# Fitting a nanobody to the loops of a Bacteroides PglD-domain protein

An isoleucine in one surface loop of this target offers a binder both a hydrophobic side chain to lean on and a backbone to hydrogen-bond with. The target is a PglD N-terminal domain-containing protein from Bacteroides, possibly a single domain of it, and the binder is a nanobody. All structures and binding outcomes here are computed predictions, untested by experiment.

Target: MYQRSRKSMGEAKTALIGSGDFAEQVADLGRESEIEVVGMFDGNRPKGSLVAGIPVLGNDDDVEPMFKDGVFDAIFICIGYARFDLKQKLYERFVGKVPMATIIHPTAVINPSARIGQNVLISECAIISKDCIIEDNVSIMPAALLSHEAHIGKHCFIAGRTAMAGKVTIGERSFIGLNSSIRDHVTIGHDATVGMGSVVTKDVADFDTVFGNPAKSRNKTRNDMNNNVLNNLTLGG

Starting nanobody: QLQLVESGGGLVQAGGSMRLSCAASRNVALFYSGWHRQAPGKQRELVAKIWIGLKDYADSVKGRFTISRDNTKNTVYLQMNSLKVEDTAVYYCAAAESWFKEPYWGQGTQVTVSS

Residues are numbered sequentially along each chain, without an antibody numbering scheme. Each variant is made from and compared with the baseline, the best design so far.

## The aromatic residues around target Ile116

The first change, F100L, shrinks a CDR3 phenylalanine that rests against target Arg115, Gly117 and Ile133. When it is introduced, predicted binding is weakened. The variant cannot be placed reliably on the target, so we can only infer that leucine is a poor substitute for the broad, flat ring.

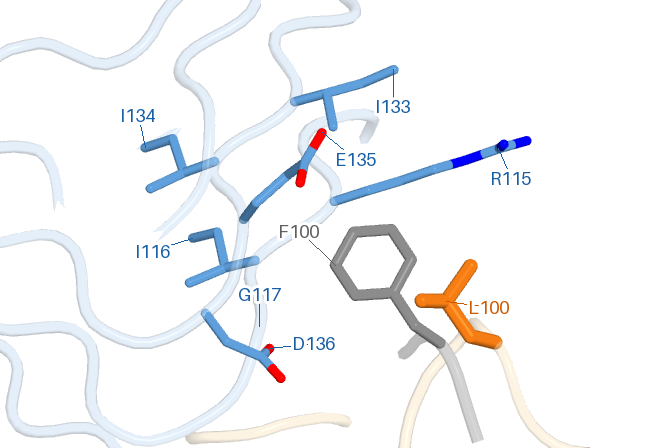
F100L is shown with the old side chain gray, the new one orange and target residues, including Arg115, Gly117 and Ile133, blue. Dashes in these pictures mark polar contacts in a single prediction; the text counts only contacts that most of the models share.

Y32H and W51L come together. In CDR1, Tyr32 hydrogen-bonds to the backbone of target Ile116, while Trp51 in CDR2 covers target Thr102, Ile104 and Ile116. The pair appears detrimental to predicted binding. Again no dependable arrangement emerges. Both replacements are smaller and may fall short of their partners, but either could be responsible.

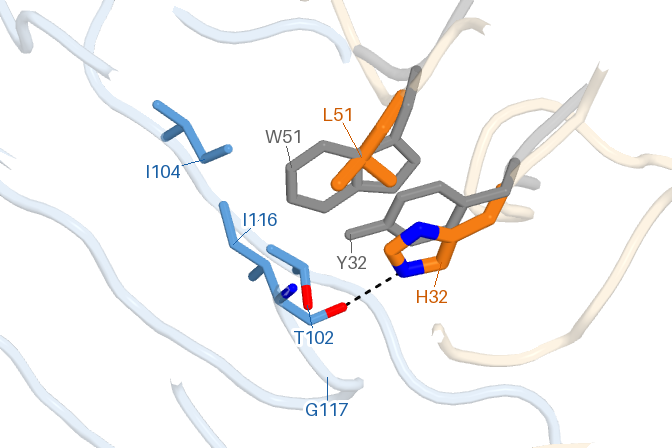
W51L and Y32H are shown with target Thr102, Ile104, Ile116 and Gly117.

## CDR2, from target Glu34 to Pro112

G53R gives a side chain to a CDR2 glycine that has no consistent target contact. Upon this change, the complex is predicted to form more readily, and the variant becomes the baseline. The arginine makes a salt bridge with target Glu34 and hydrogen-bonds to the backbone of target Ile104 and His105. These gains presumably outweigh the nearby positive charge of target Arg6.

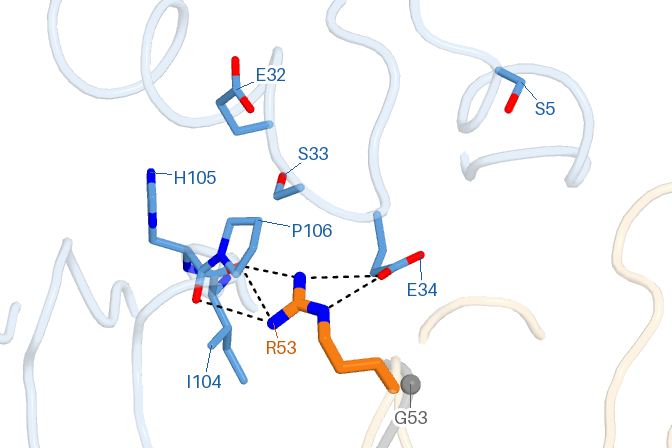
G53R is shown with target Glu34, Ile104, His105 and their neighbours.

I52H and L54I alter the flanking positions, where the binder's Ile52 touches target Glu34 and Ile104, and its Leu54 touches target Ile110. When both are introduced, predicted binding is greatly improved, and both are carried forward.

The histidine keeps the old packing and adds hydrogen bonds to target Glu34 and the backbone of target Thr102. The new isoleucine spans target Ile110 and Pro112. Elsewhere, framework Arg69 gains a salt bridge with target Glu34, and binder Phe100 reaches target Ile116. A polar ring plausibly suits a carboxylate better than a hydrocarbon does, though the two changes cannot be credited separately.

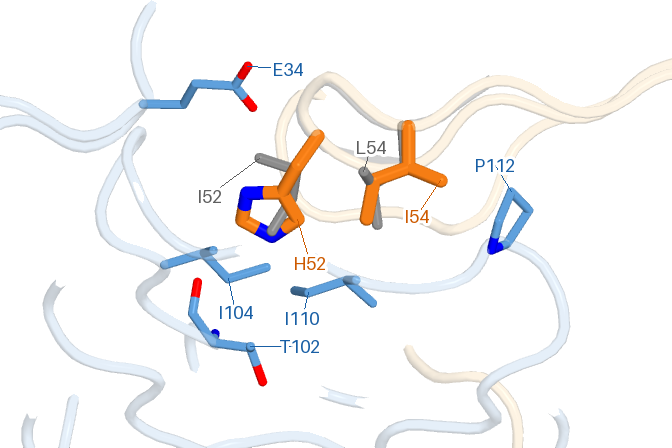
I52H and L54I are shown with target Glu34, Thr102, Ile104, Ile110 and Pro112.

I54E puts a charge where binder Ile54 lies against target Ile110 and Pro112. It appears detrimental to modelled binding. The glutamate only grazes that pair, probably because a nonpolar patch cannot repay the cost of stripping water from a carboxylate. Despite some new packing elsewhere, the binder loses its Arg69 salt bridge, its Asp56 contact with target Pro112 and its Lys49 hydrogen bond to that proline's backbone.

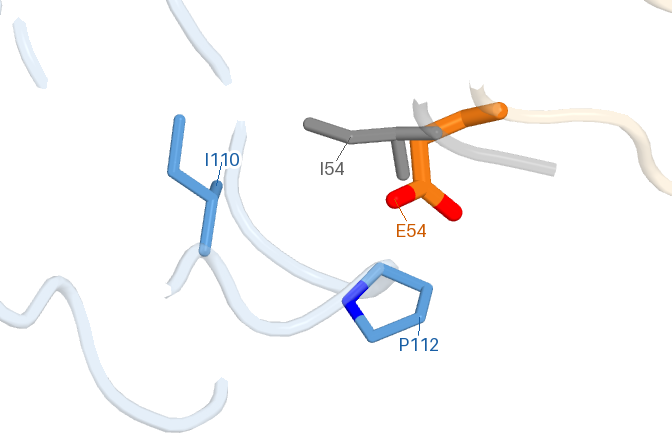
I54E is shown with target Ile110 and Pro112.

## CDR3 near target Gly117 and CDR1 near target Ala12

D56Y and S98Y place tyrosines where Asp56 of CDR2 meets target Pro112 and Ser98 of CDR3 meets target Gly117. Upon these changes, the complex is expected to form far less readily. Binder Tyr56 hardly reaches the proline, and Tyr98 lies against target Gln118 instead of the glycine. Binder Phe100 also loses target Arg115 and Ile116, suggesting that added bulk unseats CDR3.

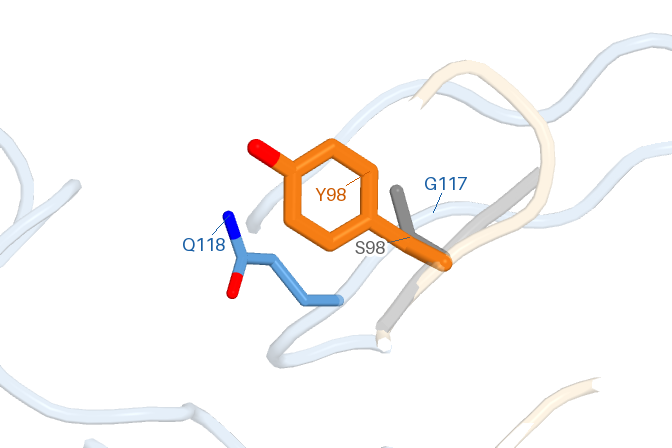
S98Y is shown with target Gly117 and Gln118.

The next variant pairs S98T, at the same serine, with R26I, at a CDR1 arginine that just brushes target Pro99. With both in place, predicted binding is weakened. The isoleucine finds no lasting partner, and the threonine only skims target Ile116, Gly117, Gln118 and Asp136. CDR1 gains contacts around target Asp73, but binder Lys49 loses its hydrogen bond, as does His52 with target Glu34. Those losses may account for the result.

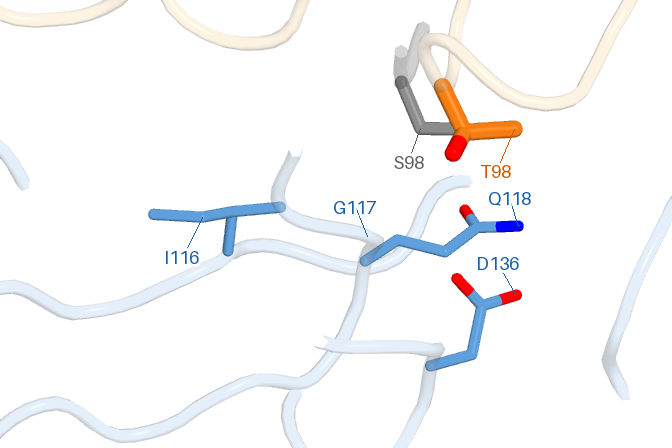
S98T is shown with target Ile116, Gly117, Gln118 and Asp136.

R26M and A29W change two lightly engaged CDR1 residues: Arg26 near target Pro99, and Ala29 near target Gly10, Ala12 and Glu34. The combination appears detrimental to computed binding. Methionine stays marginal, while tryptophan settles against target Ala12 and Glu34. Binder Asn27, Lys49 and His52 each give up hydrogen bonding, so the new packing may come at the expense of the existing fit.

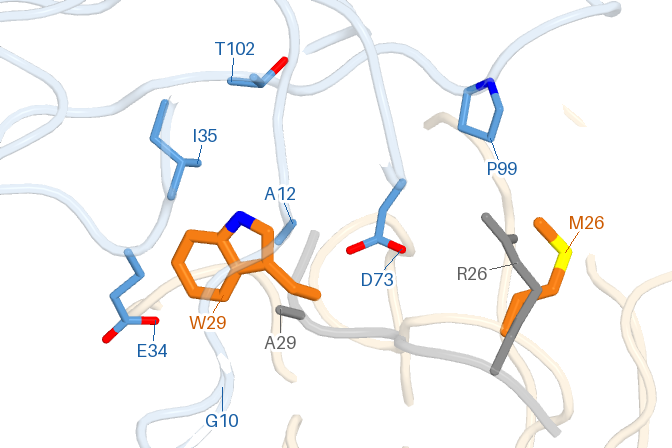
A29W and R26M are shown with target residues including Gly10, Ala12, Glu34 and Pro99.

## The surface from target Ala101 to Gln118

W51F trims the CDR2 ring lying on target Thr102, Ile104 and Ile116, and K101S shortens a CDR3 lysine in faint contact with target Val95 and Gln118. Upon these changes, the modelled complex forms more readily, and both enter the baseline.

The phenylalanine retains target Thr102 and Ile116, while the serine only brushes target Gln118. Binder Trp99 gains a backbone-to-backbone hydrogen bond with target Ile116, and binder Ser98 now meets target Gln118. One or both smaller side chains may let CDR3 settle closer.

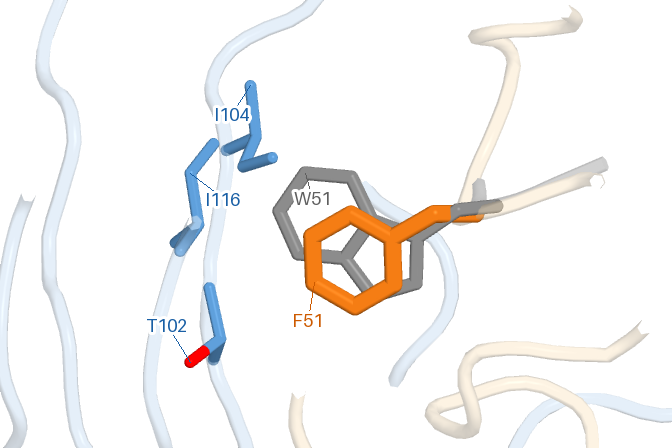
W51F is shown with target Thr102, Ile104 and Ile116.

S98L, on its own, replaces the serine that now touches target Gly117 and Gln118. When it is introduced, predicted binding is sharply weakened. Leucine holds no stable contact, the backbone bond from binder Trp99 disappears, and binder Phe100 leaves target Arg115. Together with the tyrosine and threonine variants, this suggests that the loop has little room for anything larger than serine.

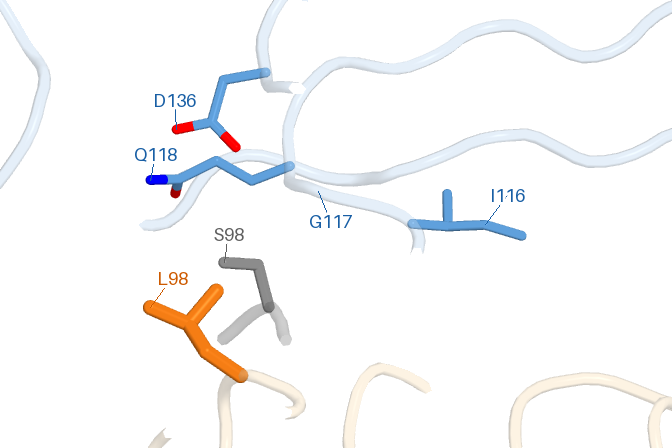
S98L is shown with target Ile116, Gly117, Gln118 and Asp136.

L30T puts a smaller, more polar residue in place of a CDR1 leucine that contacts target Ala12, Ile35 and Ala101. It appears beneficial to predicted binding and is kept. Threonine retains only target Ala101, so its own contacts do not explain the gain. However, binder Arg26 now lies against target Phe67, and binder Phe51 reaches target Ile104. Less bulk here may allow a better fit elsewhere.

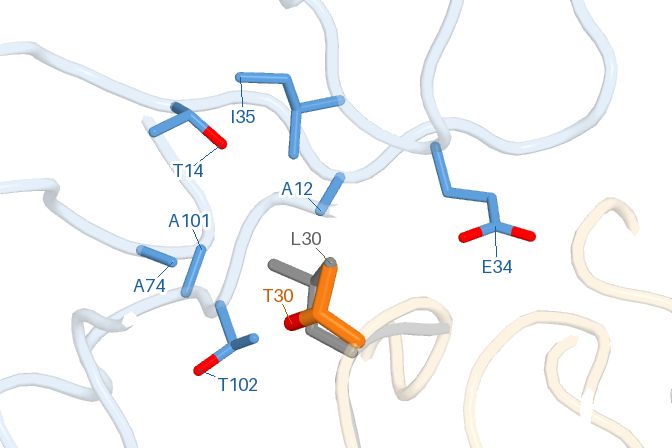
L30T is shown with target residues including Ala12, Ile35 and Ala101.

## The rings facing target Arg115 and Ile116

A29V enlarges the alanine near target Gly10, Ala12 and Glu34, while F100D replaces the ring covering target Arg115, Ile116, Gly117 and Ile133. Upon these changes, the complex is predicted to form much less readily. Valine touches target Ala12, but aspartate finds no steady partner, not even the positively charged target Arg115. Given the result of F100L, losing the ring is the likelier cause, although valine may contribute.

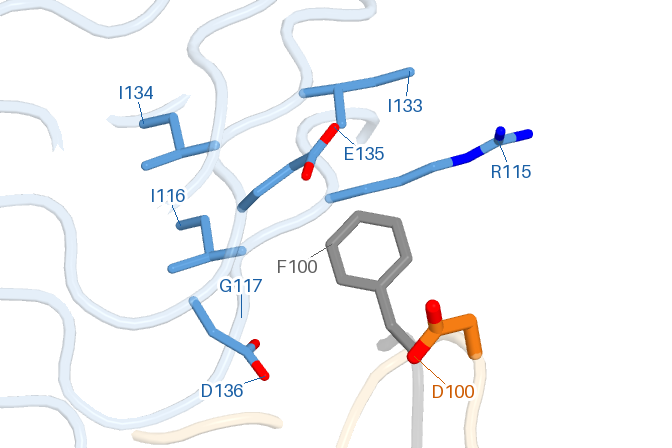
F100D is shown with target residues including Arg115, Ile116, Gly117 and Ile133.

W99Y exchanges rings at a CDR3 position that leans on target Arg115 and bonds through its backbone to target Ile116. Predicted binding is left essentially unchanged, and the baseline keeps tryptophan. Tyrosine preserves both interactions, although the hydrogen bond from binder Lys49 is lost. The tolerance makes sense if either ring can cover the arginine while the main chain supplies the bond.

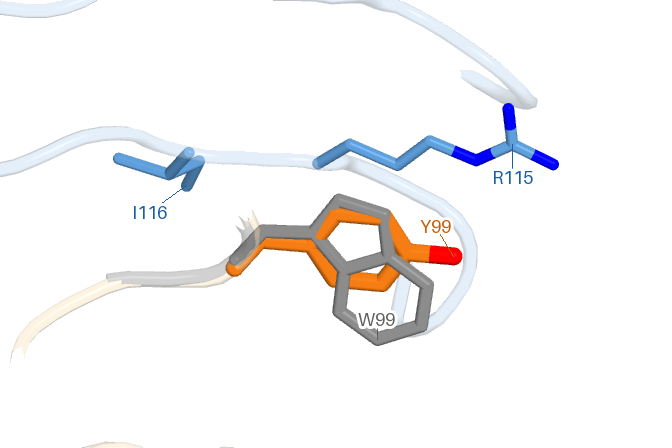
W99Y is shown with target Arg115 and Ile116.

Y32W enlarges the tyrosine bonded to the backbone of target Ile116, and F51S removes the ring from target Thr102, Ile104 and Ile116. The pair appears strongly detrimental to modelled binding. Neither new residue engages the target consistently, and binder His52 loses its hydrogen bond to target Glu34. Tryptophan lacks tyrosine's hydroxyl, and serine is probably too small and polar for the isoleucines.

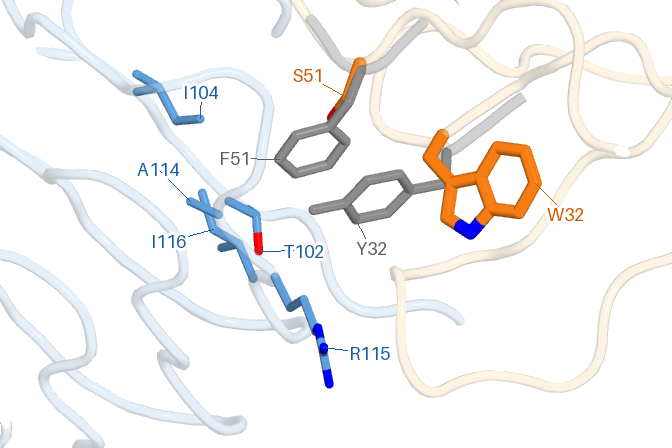
F51S and Y32W are shown with target Thr102, Ile104, Ala114, Arg115 and Ile116.

F51G removes that same ring while leaving binder Tyr32 alone. Upon this change, the computed complex forms far less readily. Glycine makes no lasting contact, and neighbouring His52 leaves target Glu34 and packs against target Thr102. This isolates the importance of the phenylalanine, which likely both covers the hydrophobic patch and steadies CDR2.

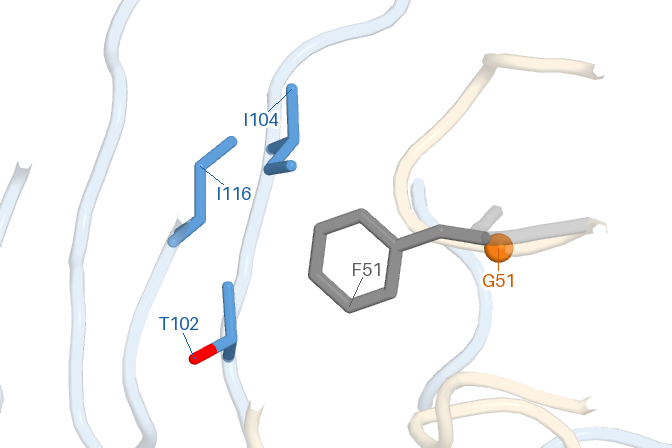
F51G is shown with target Thr102, Ile104 and Ile116.

## CDR1 between target Gly10 and Phe67

R26L replaces the arginine resting on target Phe67, and A29I the alanine that skims target Gly10, Ala12 and Glu34. When they are introduced, predicted binding is weakened. Leucine loses touch with the target, while isoleucine contacts target Ala12 and Glu34. The hydrogen bond from binder Asn27 moves from the backbone of target Gly10 to that of Glu11. The added packing apparently fails to make up for these disturbances.

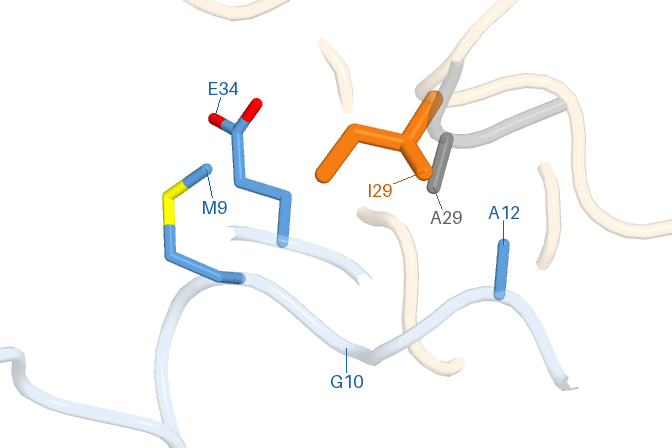
A29I is shown with target Met9, Gly10, Ala12 and Glu34.

R26L is also paired with N27F, which replaces an asparagine that bonds to the backbone of target Gly10 and touches target Ala12 and Asp73. This pairing appears detrimental to predicted binding. Leucine again has no steady partner. Phenylalanine spreads over target Gly10, Glu11, Ala12 and Asp73, but its ring cannot replace the hydrogen bond and may suit these acidic surroundings poorly. Either change could carry the cost.

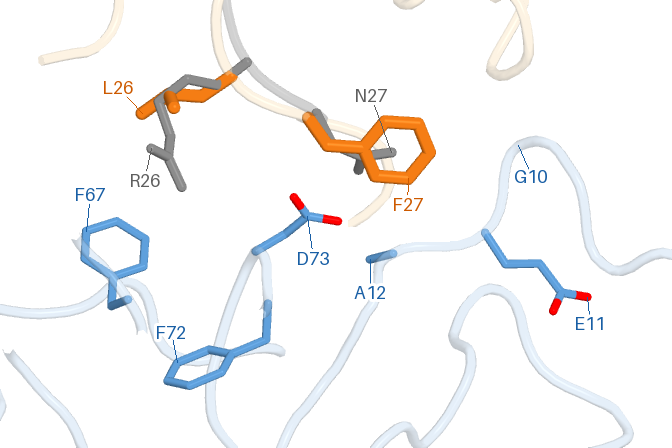
N27F and R26L are shown with target Gly10, Glu11, Ala12, Phe67, Phe72 and Asp73.

## The whole interface

The best design carries L30T, W51F, I52H, G53R, L54I and K101S. It is predicted to bind far better than the starting nanobody, and its interface is modelled with confidence.

Final nanobody: QLQLVESGGGLVQAGGSMRLSCAASRNVATFYSGWHRQAPGKQRELVAKIFHRIKDYADSVKGRFTISRDNTKNTVYLQMNSLKVEDTAVYYCAAAESWFSEPYWGQGTQVTVSS

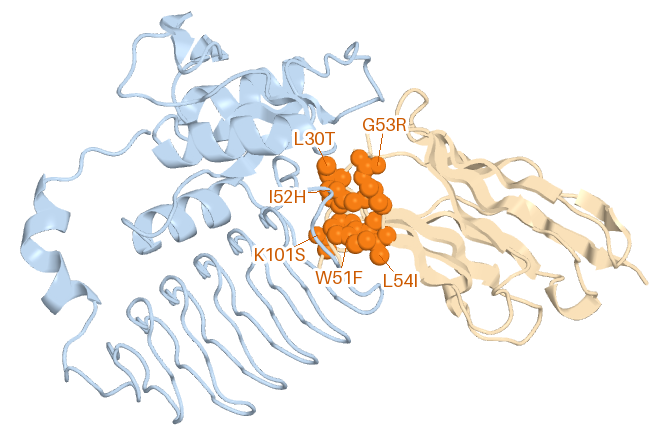
The final complex is shown with the target pale blue, the binder pale orange and the side chains that differ from the start as orange spheres.

The predictions favor an aromatic centre around target Ile116. Binder Phe51 covers it along with target Thr102 and Ile104, while binder Phe100 covers the stretch from target Arg115 to Gly117, plus Ile133. Binder Tyr32 and the main chain of residue 99, which can be tryptophan or tyrosine, hydrogen-bond to the isoleucine's backbone.

Around that centre, the favored binder offers polar partners to target Glu34, with His52 bonded to it, and a hydrophobic residue at position 54 for target Ile110 and Pro112. Arginine is favored over glycine at binder position 53, although its initial contacts are not evident in the final model. Small side chains do best at binder positions 30 and 98, with threonine and serine respectively.

The predictions argue against removing the binder's rings at 51 or 100, placing an acid at 54, or enlarging Ser98. More tentatively, since these positions change only in pairs, they favor keeping the binder's Arg26, Asn27, Ala29, Tyr32 and Asp56.